A nanobody against the ATP synthase epsilon chain

The surface covered by this nanobody, on the ATP synthase epsilon chain from Eubacteriales, consisted of an arginine-rich helical face and the loops and strand beside it. Every statement about binding here rests on computed structures and outcomes, with nothing measured in a laboratory.

Target sequence: MSNTFTVNIISPGKEPFIAEVESLTTVLEDGEIEFQADHAAIIVSTIPTTTIIKSGEKRENFFTSSGIIYFKDNVLKFCCDAFERSSEIDVIRAENSKKRAEERIKKAVNIDIERAKRSLARANARLNTSNK

Starting nanobody sequence: QVQLVESGGGLVQAGGSLRLSCAASGRTFSINAMAWFRQAPGKEREFVAAVNWGGRTDYADSVKGRFTISRDNAKNTVFLQMNSLKPEDTAVYYCAAVSGSWDDDDAEDYNYWGQGTQVTVSS

Residues are numbered sequentially along each chain. At the start, the binder's CDR3 laid a run of acidic residues across the target's arginines, while CDR2 reached the target's P12, D81 and R115. A script chose the mutations, and each design was compared with the best so far, called the working design.

1. F29Y+S101Y+D106P was expected to reduce affinity. The binder's S101 had hydrogen-bonded to the target's E84, and its D106 had formed salt bridges with R100 and R104, while F29 in CDR1 had no lasting contact. Proline removed a charge and restricts the backbone, a possible cost within CDR3. The variant could not be placed reliably, however, and no single mutation could be blamed.

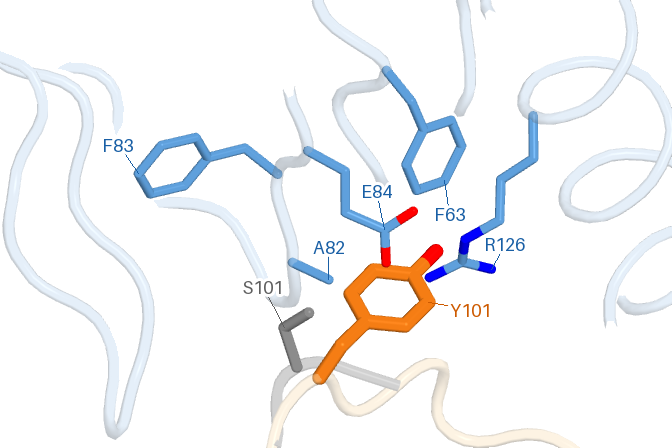
S101Y laid onto the earlier pose near the target's A82, E84 and R126, with the old side chain gray, the new one orange and target residues blue. Dashes in these pictures mark polar contacts in a single prediction; only those that persist from model to model count as bonds in the text.

2. For N52Y+W102Q+D103R, the prediction was reduced affinity. The binder's W102 had rested against the target's R93, A94 and R126, its D103 had paired with R122, and its N52 had only grazed D81. No dependable pose emerged. Glutamine gave up a broad ring and arginine brought positive charge toward a positive surface, either of which could have hurt.

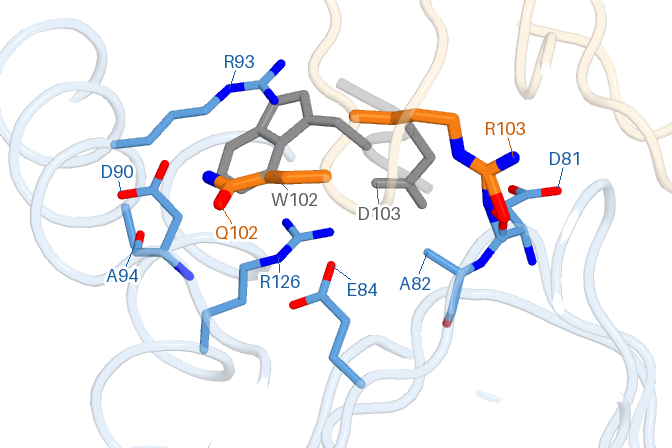
D103R and W102Q with the target's D81, R93, A94 and R126.

3. D58E+S101K+D104L was expected to lower affinity. In CDR2, the binder's D58 had paired with the target's R115, and in CDR3, D104 had bonded to S119 and R122. The new contacts were uncertain, but leucine could make neither polar bond, and lysine at 101 may have been unwelcome so near the target's arginines.

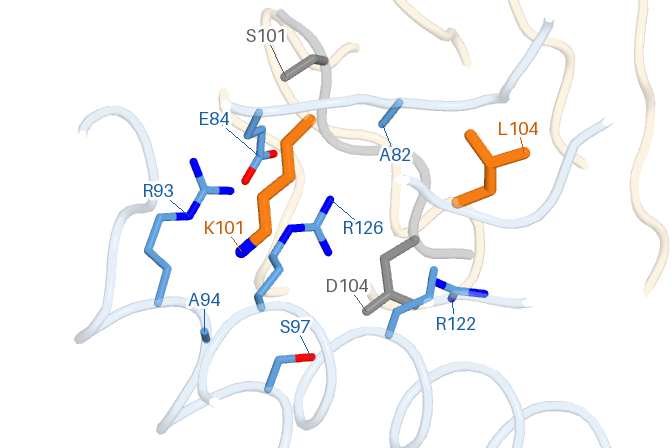
S101K and D104L with the target's E84, R122 and R126.

4. Affinity was predicted to fall with R56S+W102I. Serine could not reproduce the salt bridge from the binder's R56 to the target's D81. Isoleucine kept position 102 hydrophobic but lacked the flat face that tryptophan had offered R93 and R126. With the pose unresolved, both remained plausible causes.

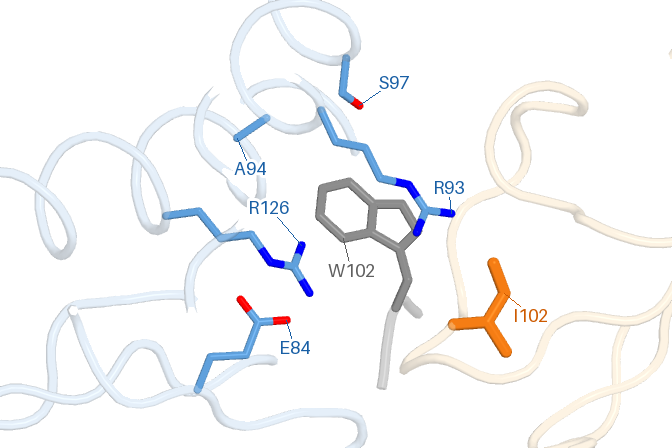
W102I laid onto the earlier pose beside the target's R93, A94 and R126.

5. N52Y+S101K+D104E was expected to reduce affinity. Glutamate preserved the charge with which the binder's D104 had met the target's R122, but extended its reach. Tyrosine added bulk near D81, and lysine replaced the serine bonded to E84. The model found no trustworthy arrangement in which to separate these effects.

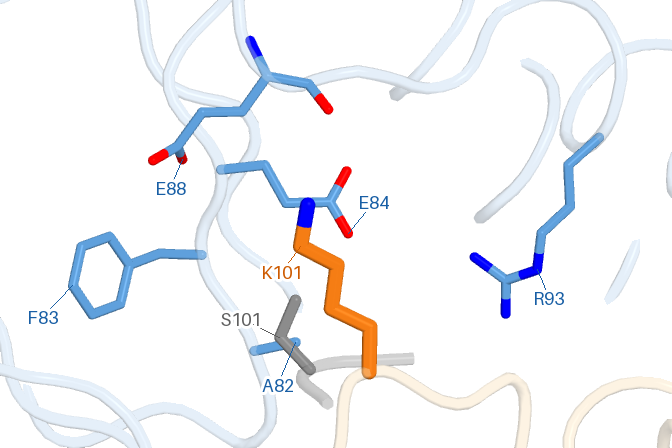
S101K with the target's A82, F83 and E84.

6. The combination S101H+D103N+D106N lowered the expected affinity. It neutralized the binder aspartates that had paired with the target's R122, R100 and R104, and replaced the serine facing E84. Asparagine keeps roughly the shape of aspartate but cannot form a salt bridge, so the combined loss of charge may have mattered. The pose was too uncertain to tell.

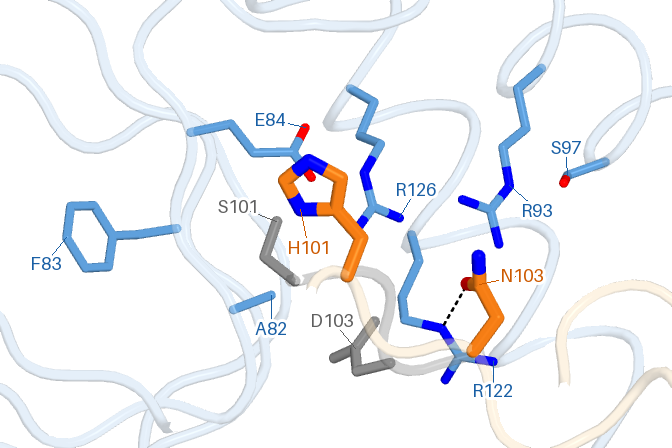
D103N and S101H with the target's E84, R122 and R126.

7. D58N+D103I was predicted to reduce affinity, and it gave no reliable complex. The binder lost the charges that had engaged the target's R115 and R122. Although D103 had sat close to the like-charged D81 of the target, any relief from that repulsion was apparently too little to offset the other effects.

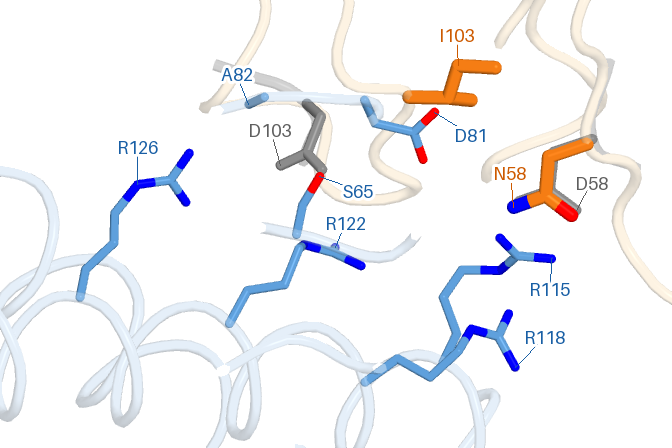
D103I and D58N laid onto the earlier pose near the target's D81, R115 and R122.

8. With W53P+G54S+D103V, the expected affinity dropped. The binder's W53 had leaned on the target's P12, whereas G54 had no regular partner. Replacing them could have reshaped CDR2, and valine at 103 gave up the salt bridge to R122. No pose was secure, and the starting sequence remained the working design.

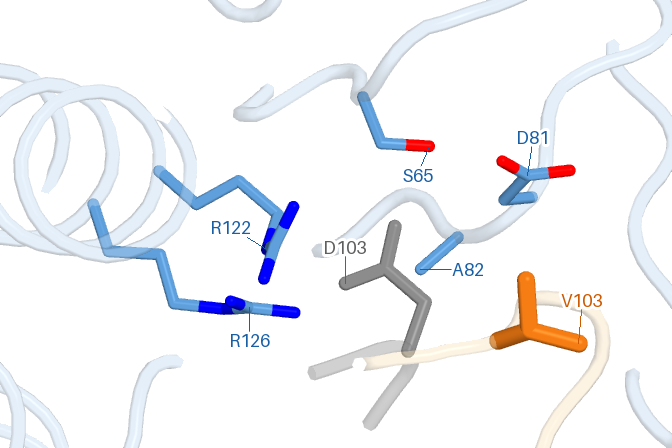
D103V laid onto the earlier pose near the target's D81, R122 and R126.

9. D104S+N111D was expected to enhance affinity. The binder's D104 had bonded to the target's S119 and R122, which the serine only brushed. Position 111, previously without a steady partner, now formed a salt bridge to the target's R93, while the binder's D109 lost its own bridge to that arginine. Moving a charge out of the crowded acidic run may have suited the loop, though neither mutation was tested alone. Both entered the working design.

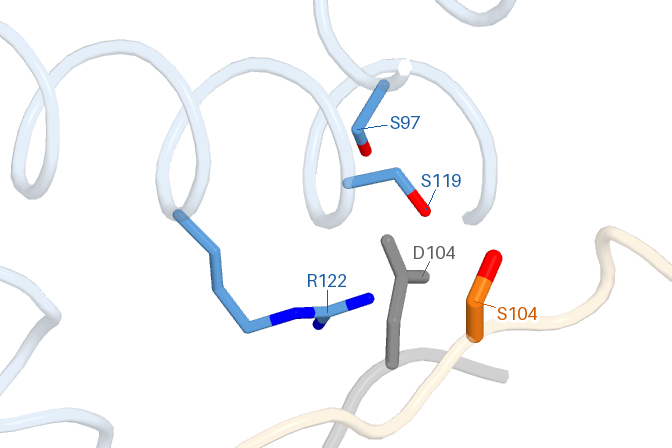
D104S with the target's S97, S119 and R122.

10. S101Y+D109N raised the expected affinity, and both mutations were kept. The binder's tyrosine gave up serine's contacts with the target's E84 and lay against D81, A82 and R122, retaining a backbone hydrogen bond to R126. N109 lost the salt bridge to R100, but kept its backbone bond to R93 and nestled against that residue.

The pose also shifted. The binder's W102 reached the target's D90, D103 bonded to S119, and S104 bonded to R115, while the contacts from N32 to D81, F47 to R115 and D58 to R118 disappeared. The ring may have filled space that serine left open. S101Y had also appeared in design 1, so a poor combination need not condemn each of its members.

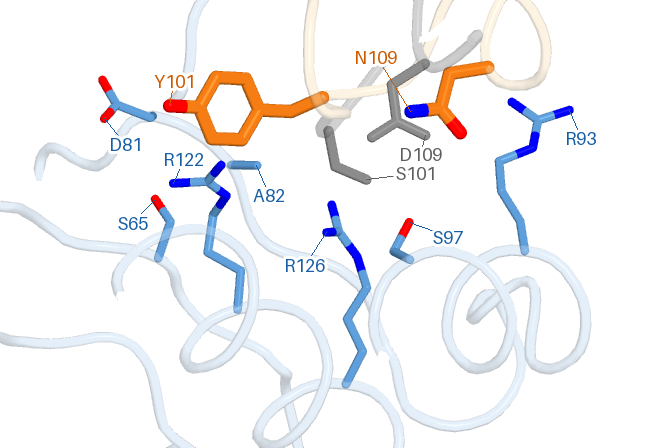
S101Y and D109N with the target's D81, A82, R93, R122 and R126.

11. D103E+S104P+N109S was expected to reduce affinity sharply. The binder's D103 had engaged the target's S119 and R122, S104 had bonded to R115, and N109 had lain against R93. The variant had no convincing pose. A longer acid, a constrained backbone and a smaller side chain could each have disturbed the fit of CDR3.

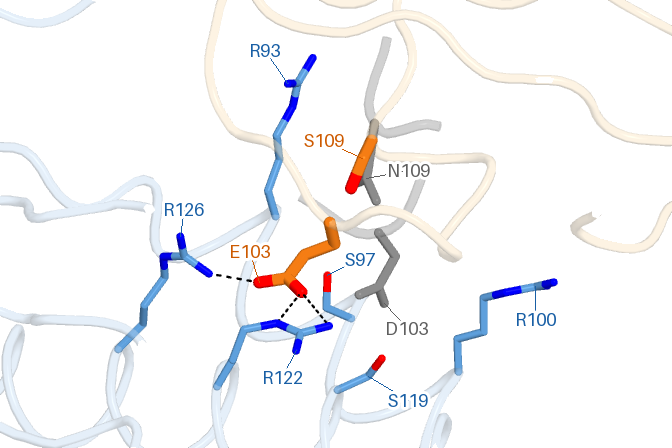
D103E and N109S with the target's R93, R100, S119 and R122.

12. Enhanced affinity was predicted for F29Y+D58Q+S99R, which became the working design. The binder's Q58 still touched the target's R115 but without a salt bridge, and the bonds from S104 and D105 to that arginine also vanished. F29 had skimmed the target's G13, while neither Y29 nor R99 had a persistent contact. These contacts did not explain the gain.

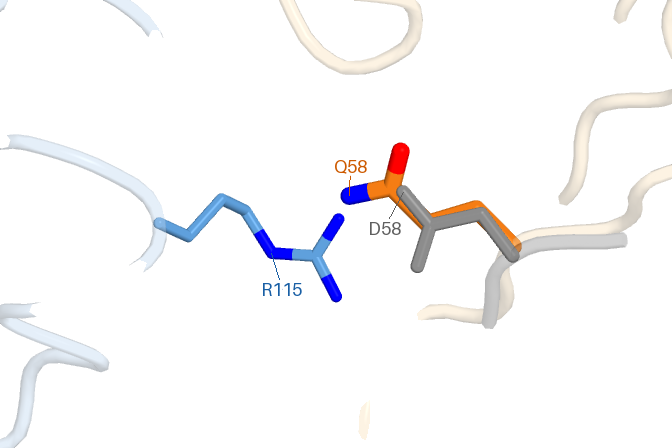
D58Q with the target's R115.

13. W53L+Q58D+D106N was expected to enhance affinity, and all three were carried forward. Returning aspartate to binder position 58 restored its salt bridge with the target's R115. The binder's S104 and D105 regained their bonds to R115 too, and D105 also paired with R104. L53 kept the contact with P12 while releasing G13, and N106 stayed against R100 without a salt bridge. The rebuilt network around R115 was a plausible source of the gain, though design 12 had improved while losing it. The charge at 106, also removed in design 6, was dispensable in this setting.

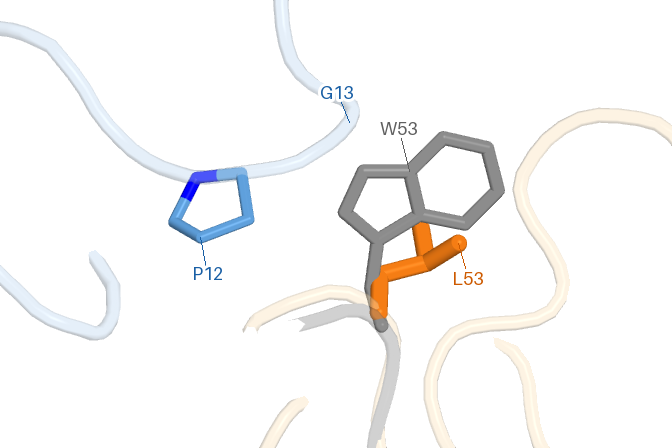
W53L with the target's P12 and G13.

14. A large reduction in affinity was expected from D103F+N109T. The binder's D103 by now bridged the target's R100 and R122 and hydrogen-bonded to S119, and phenylalanine could make none of those bonds. Threonine put a branched side chain where N109 had fitted against R93. The pose was unreliable, but the result matched every earlier design that had replaced D103.

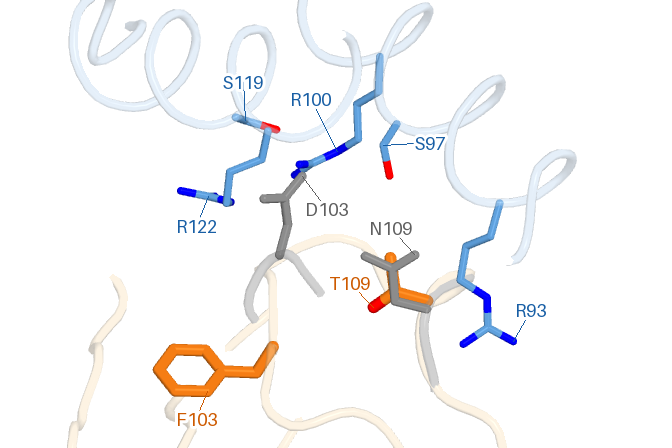
D103F and N109T laid onto the earlier pose near the target's R93, R100, S119 and R122.

15. D58E+Y101D+N109D was predicted to reduce affinity greatly. The binder's E58 kept the salt bridge to the target's R115, although S104 lost its bond there. D101 retained the backbone bond to R126, but gave up tyrosine's hydrogen bond to D81 and its contacts with A82 and R122, and set a negative charge beside D81. D109 kept only its backbone bond to R93, and the binder's S30 newly touched G13. Lost packing and charge repulsion probably outweighed any benefit of adding acid to this basic surface.

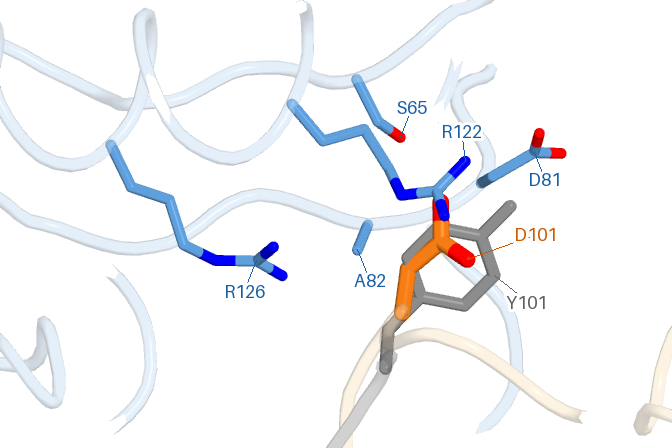
Y101D with the target's D81, A82, R122 and R126.

16. L53V+D111S cut the expected affinity steeply. The binder's V53 still met the target's P12, but S111 was left at the fringe of R93, where aspartate had formed a salt bridge. The bond from the binder's S104 to R115 was lost as well. The missing bridge seemed the likeliest cause, though the shorter valine may have contributed.

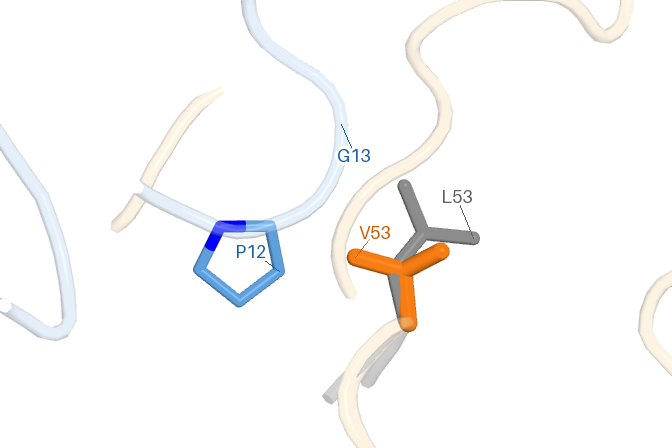
L53V with the target's P12 and G13.

The best design overall was design 13, which had a confidently modelled interface and far higher expected affinity than the start. It carried F29Y+W53L+S99R+S101Y+D104S+D106N+D109N+N111D, with position 58 back at its original aspartate.

Final nanobody sequence: QVQLVESGGGLVQAGGSLRLSCAASGRTYSINAMAWFRQAPGKEREFVAAVNLGGRTDYADSVKGRFTISRDNAKNTVFLQMNSLKPEDTAVYYCAAVRGYWDSDNAENYDYWGQGTQVTVSS

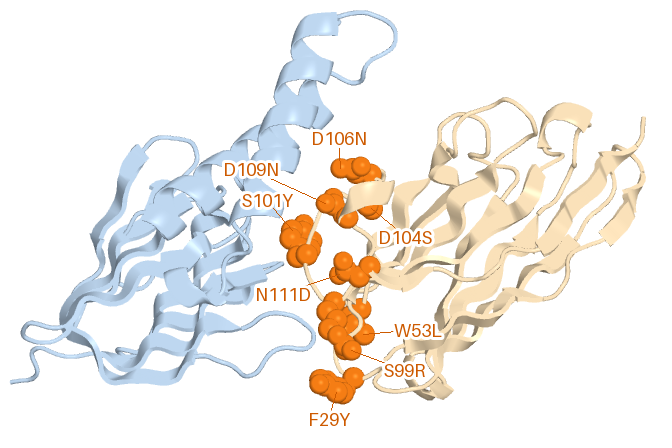
The final complex, with the target pale blue, the binder pale orange and the side chains that differ from the start as orange spheres.

The predictions favored a binder that met this target's arginines with well-placed aspartates: D103 for R100 and R122, D105 for R100, R104 and R115, D111 for R93, and D58 for R115. They also favored aromatic rings in CDR3, with Y101 against the target's D81, A82 and R122, and W102 against D90, R93, A94 and R126. Small or neutral polar side chains suited the intervening binder positions, namely S104, N106 and N109. In CDR2, R56 paired with the target's D81 and L53 covered P12.

Because mutations always came in groups, the cautions apply to combinations. The predictions disfavored every design that replaced the binder's D103 or W102, put lysine or aspartate at 101, or introduced proline into these loops, as well as the one that gave up D111. They favored negative charge where it had an arginine partner, and a neutral ring at 101 beside the target's own D81.